The surface this binder covers is built from helices, strands and a loop, and is largely nonpolar with some charged side chains. It belongs to an RNase H type-1 domain-containing protein from Juglandaceae, the walnut family, and the sequence shown may be just one domain. All structures and outcomes here are computed predictions, plausible but not checked by experiment.

Target sequence: MARVHRWTKPAVGGFKVNWDAAVQSRLGRIGIGVLIRDHQGLVIGALRANRPLRGNAFDAEAYGFVLACVFCKEIGIRQFGLEGDSKQVVDQVIHGCPNWSLGGCLISDAKAALIPAVDWSISHVYREANMAAHKLAQAAFECTEDLYDIEIWPPCILQVVTEEMRH

Starting design, an 88-residue minibinder: MVRLSAEIPDGRVVLEARSPGGRRVRHELQLEPDMTEEEVEKLVLANFQRLYLYLDGEIDPESEPEIRAELRRIIRAATEALRERARR

Each candidate makes one or more swaps in the current lead, the best design so far, and is compared with it. Swap positions always refer to the binder.

## Candidate 1

What consequence does A to G at position 46 have for binding? It is predicted to become weaker.

Neither the start nor this candidate has a reliable placement on the target, so contacts cannot explain the result. Position 46 lies in the binder's first helix, which flexible glycine may destabilize. The start remains the current lead.

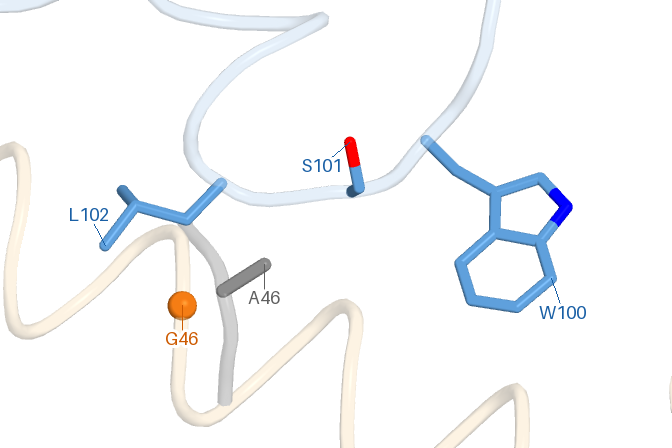
A to G at position 46 near target W100, S101 and L102, with the old side chain gray, the new one orange and target residues blue. Only one of the repeated predictions is pictured each time, with dashes for its possible hydrogen bonds; the text goes by what most predictions agree on, which may be fewer bonds.

## Candidate 2

Do Y to M at position 54 and G to Y at position 57 make this a weaker binder? Yes, weaker, according to the model.

The first helix loses an aromatic ring and its hydroxyl, while the following loop gains a bulky side chain. With the binder still not convincingly docked, there are no contacts to interpret. Both swaps are dropped.

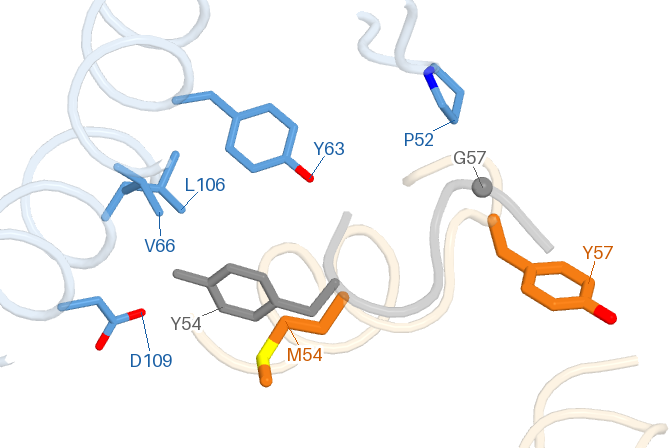
Y to M at position 54 and G to Y at position 57, with target P52, Y63, V66, L106 and D109.

## Candidate 3

Is the binder improved by E to P at position 32, G to A at position 57 and A to F at position 81? It appears so: predicted binding strengthens.

A credible complex now emerges. Binder P32, in a loop, rests against target W100, and proline rings generally sit well on aromatic faces. Binder A57 grazes target P52, while F81, in the second helix, makes no lasting contact with the target. The credit cannot be divided, and all three swaps enter the current lead.

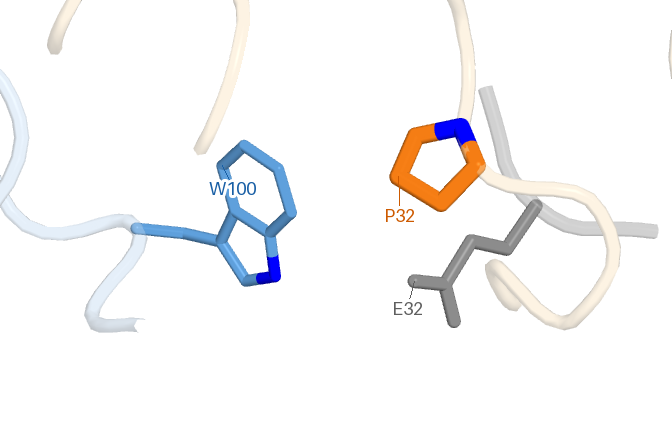
E to P at position 32, with target W100.

## Candidate 4

What happens to binding with V to I at position 40, A to G at position 57 and F to A at position 81? It is expected to weaken.

The model can no longer place the binder with confidence. Binder V40, in the first helix, and F81 had no stable target contacts, and A57 only brushed target P52, so the cause may lie in the binder's own shape. P32 is still present, so it does not secure the complex in this setting. The current lead stands.

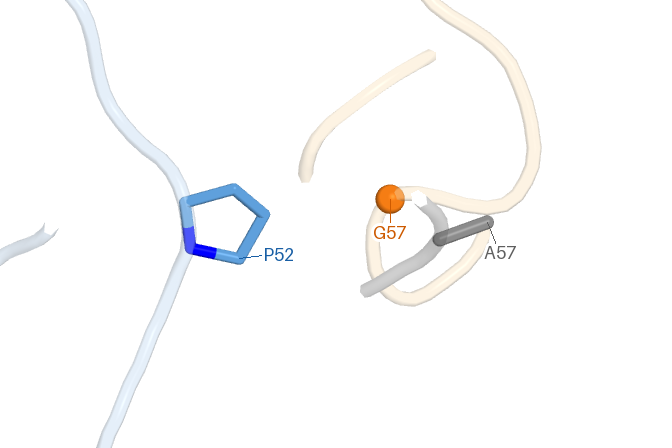
A to G at position 57, with target P52.

## Candidate 5

Do L to A at position 53, Y to F at position 54 and A to G at position 57 weaken the binder? Yes, the prediction is weaker binding.

In the current lead, binder L53 nestles among target R51, L53, Y63, L102 and L106. Its helix neighbor Y54 lies against target Y63, V66 and L106 and hydrogen-bonds to D109. The swaps shorten the leucine, remove the tyrosine's hydroxyl and take away the methyl near target P52. Any of these could explain why the docking becomes uncertain, and none is kept.

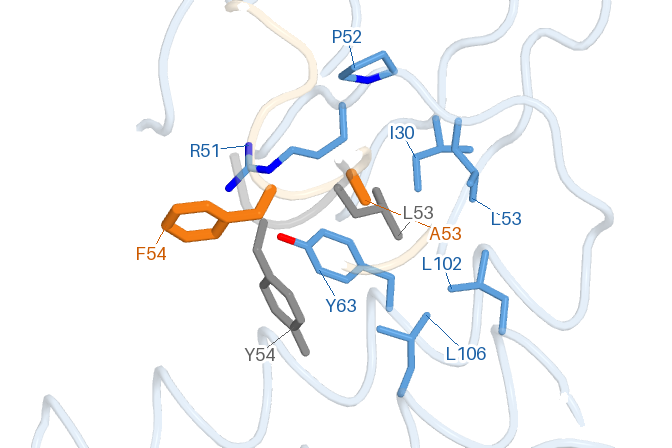
Y to F at position 54 and L to A at position 53, overlaid on the earlier pose, with target I30, R51, P52, L53, Y63, L102 and L106.

## Candidate 6

Is the binder improved by Q to E at position 49, L to F at position 53 and E to D at position 58? It appears not; modelled binding worsens.

Again no dependable complex forms. Binder Q49 touched target L102, a poor neighbor for a new charge. Phenylalanine may be too bulky for the space binder L53 filled, and aspartate may be too short to keep the salt bridge from binder E58 to target R29. These possibilities cannot be separated, and the current lead is unchanged.

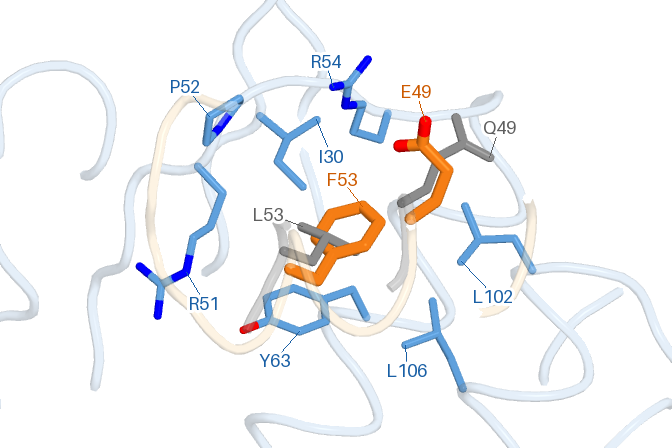
L to F at position 53 and Q to E at position 49, with target I30, R51, P52, R54, Y63, L102 and L106.

## Candidate 7

What consequence does D to G at position 56 have? Binding is predicted to become stronger.

Binder D56, in the loop after the first helix, lay against target R51 and formed a salt bridge with it. Glycine gives that up and only skims target R51 and P52, but binder A46 now meets target S101. Glycine may let the loop turn more easily and the helix settle, which could outweigh an exposed salt bridge. This swap is carried forward.

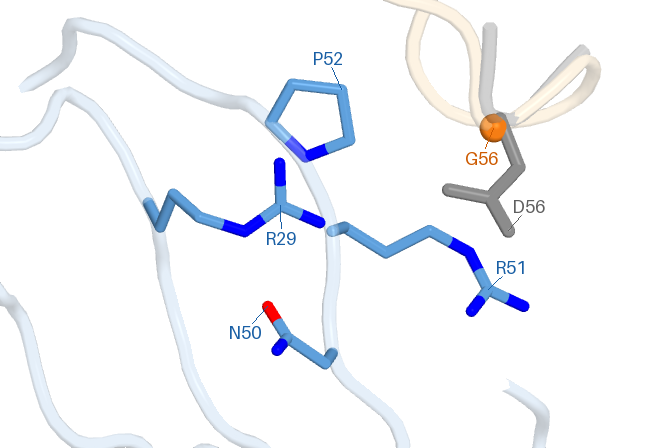
D to G at position 56, with target R29, N50, R51 and P52.

## Candidate 8

Does L to V at position 15 make this a weaker binder? Yes, by the model's estimate.

Position 15 sits in the binder's second strand, and neither side chain stays in touch with the target. Binder R50 gains contact with target L102 and C105, so the contacts do not explain the decline. Perhaps the smaller valine supports the fold less well. Leucine stays.

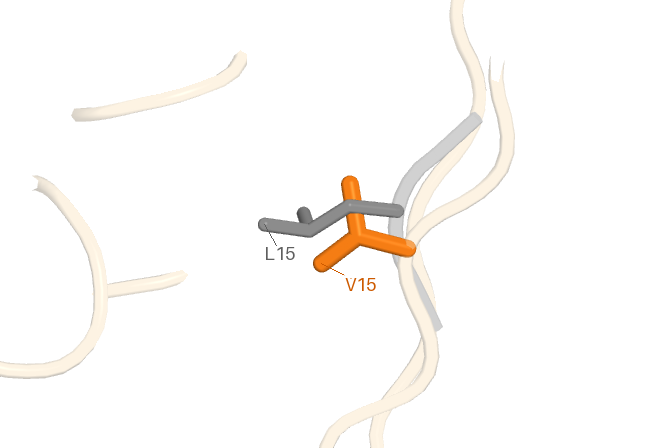
L to V at position 15, with no target residue near enough to draw.

## Candidate 9

Is the binder improved by K to E at position 42 and I to F at position 59? It appears so, and the predicted gain is large.

Binder K42, in the first helix, leaned on target W100 and S101, whereas glutamate only just reaches W100. Loop position 59 has no persistent target contact before or after. Binder E58 also loses its salt bridge to target R29 and its contact with P52. These losses do not account for the gain, which might come from a better charge balance or firmer packing within the binder. Both swaps join the current lead.

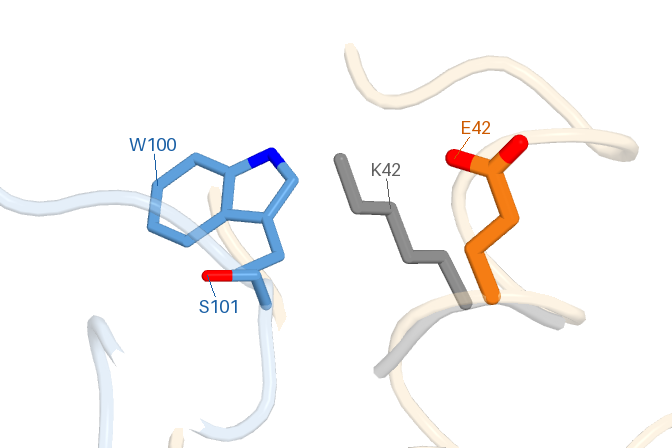
K to E at position 42, with target W100 and S101.

## Candidate 10

What does L to M at position 43 do to binding? Very little; predicted binding is about the same.

Both side chains reach from the first helix to target W100, and binder R50 picks up a contact with target C105. Methionine seems to offer the tryptophan an equivalent nonpolar surface. The current lead keeps leucine.

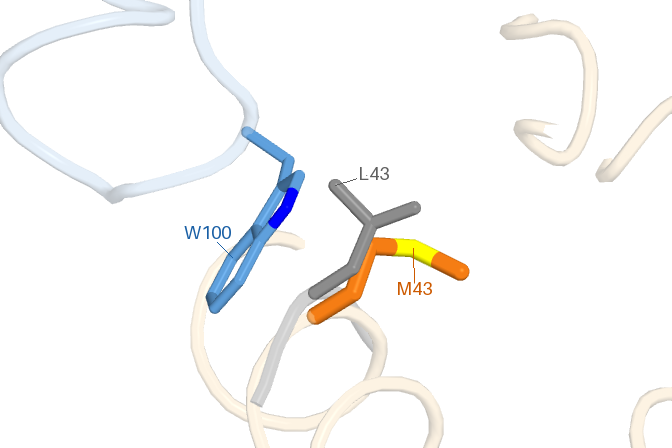
L to M at position 43, with target W100.

## Candidate 11

Do L to T at position 43, L to A at position 53 and Y to R at position 54 weaken the binder? Yes, it is predicted to be much weaker.

Binder L43 covered target W100, and binder L53 fitted against target R51, Y63 and L106. Binder Y54 spanned target Y63, V66 and L106 while hydrogen-bonding to D109. Arginine could in principle pair with D109, but together the swaps strip much nonpolar surface from the helix, a likely reason the model finds no trustworthy placement. All are discarded.

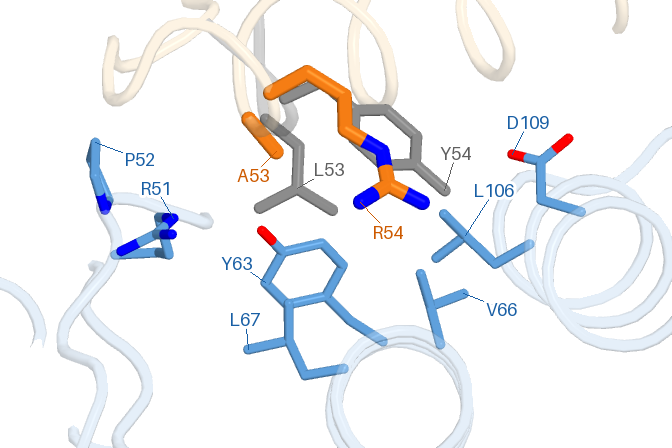
Y to R at position 54 and L to A at position 53, overlaid on the earlier pose, with target R51, P52, Y63, V66, L67, L106 and D109.

## Candidate 12

Is the binder improved by L to A at position 53 alone? It appears not; predicted binding worsens sharply.

This isolates a swap from candidates 5 and 11, and it is enough to leave the docking unresolved. Alanine probably cannot fill the space that leucine occupied among target R51, Y63 and L106. The other swaps in those candidates therefore cannot be judged individually. Leucine is retained.

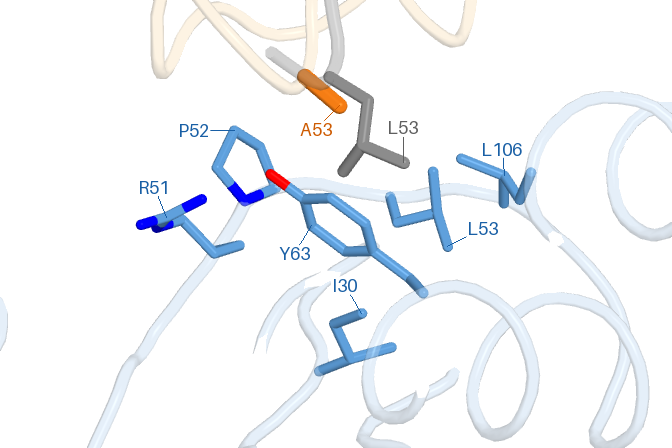
L to A at position 53, with target I30, R51, P52, L53, Y63 and L106.

## Candidate 13

What consequence do E to P at position 58 and A to E at position 77 have? Binding is expected to become stronger.

In the current lead, binder E58 forms a salt bridge with target R54. Proline trades this for contact with target P52 and may stiffen the loop. Position 77, in the second helix, has no regular target contact either way, though glutamate could help indirectly. Neither swap is tested alone, and both are carried forward.

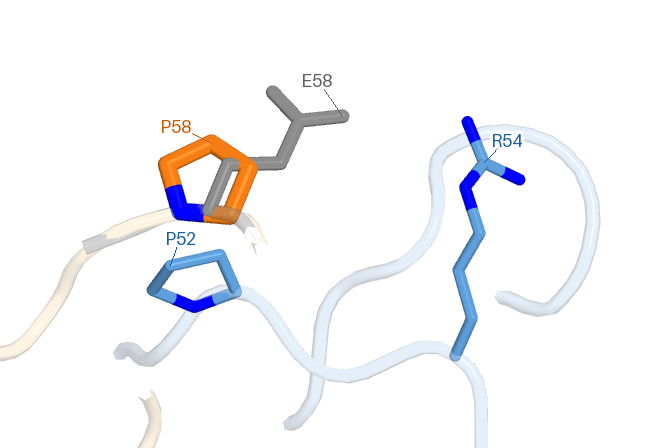
E to P at position 58, with target P52 and R54.

## Candidate 14

Does L to F at position 43 make this a weaker binder? No, modelled binding is essentially unchanged.

Phenylalanine lies against target W100 just as leucine does. Taken with the methionine result, this suggests that the spot accepts several large nonpolar shapes, with no bonus for an aromatic ring. The current lead stays as it is.

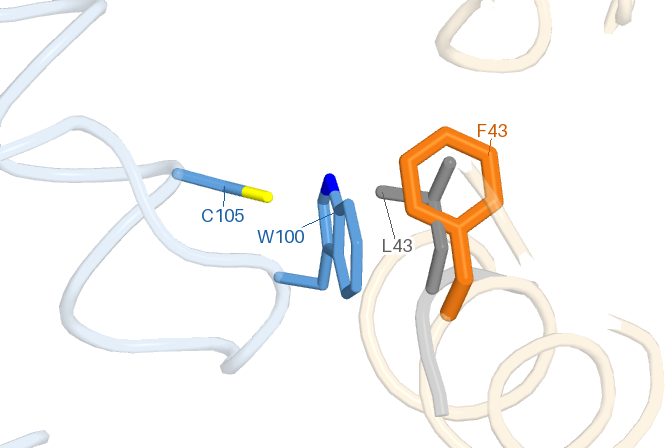
L to F at position 43, with target W100 and C105.

## Candidate 15

Is the binder improved by E to Y at position 42, A to T at position 46 and L to D at position 53? It appears not; predicted binding falls steeply.

The complex loses its defined arrangement. Binder E42 lay against target W100, and A46 sat close to target S101 and L102, where threonine may be crowded. Aspartate brings a charge to the largely nonpolar site that binder L53 filled among target R51, L53, Y63 and L106. That is a likely cause, though it is not isolated. None of the swaps is adopted.

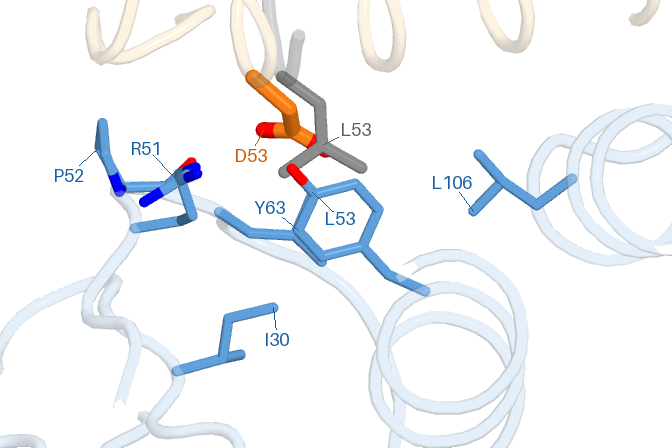
L to D at position 53, overlaid on the earlier pose, with target I30, R51, P52, L53, Y63 and L106.

## What this target wants

The best design overall is candidate 13, which has a confidently modelled interface and is predicted to bind far better than the start. It carries P32, E42, G56, A57, P58, F59, E77 and F81.

Final sequence: MVRLSAEIPDGRVVLEARSPGGRRVRHELQLPPDMTEEEVEELVLANFQRLYLYLGAPFDPESEPEIRAELRRIIREATEFLRERARR

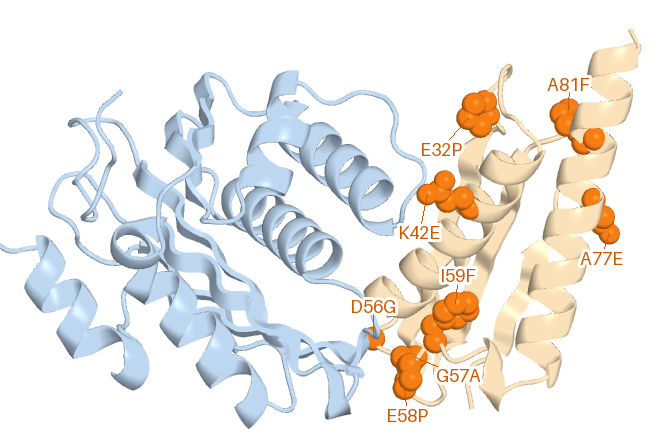
The whole final complex, with the target pale blue, the binder pale orange and side chains that differ from the start as orange spheres.

The predictions favor an interface carried by the binder's first helix. Leucine at position 53 has the clearest support, filling a site formed by target R51, L53, Y63 and L106. Beside it, binder Y54 offers a ring to target Y63, V66 and L106 and a hydroxyl to D109, which also pairs with binder R50. Tyrosine is the safest choice at 54, although it was never replaced alone.

Further along the helix, binder Q49 and the small A46 meet target L102. Target W100 is surrounded by binder P32, M35, E39, E42 and L43, and at position 43 leucine, methionine and phenylalanine do about equally well. In the loop after the helix, the model favors G56, and the best design pairs it with A57 and with P58 against target P52.

The predictions argue against shrinking position 53, and candidates with an aromatic or acidic residue there also fare worse, though with other swaps present. They also discourage glycine at position 46 and valine at position 15. Salt bridges to the target's arginines need not be preserved at all costs, since predicted binding improves in several candidates that lose one.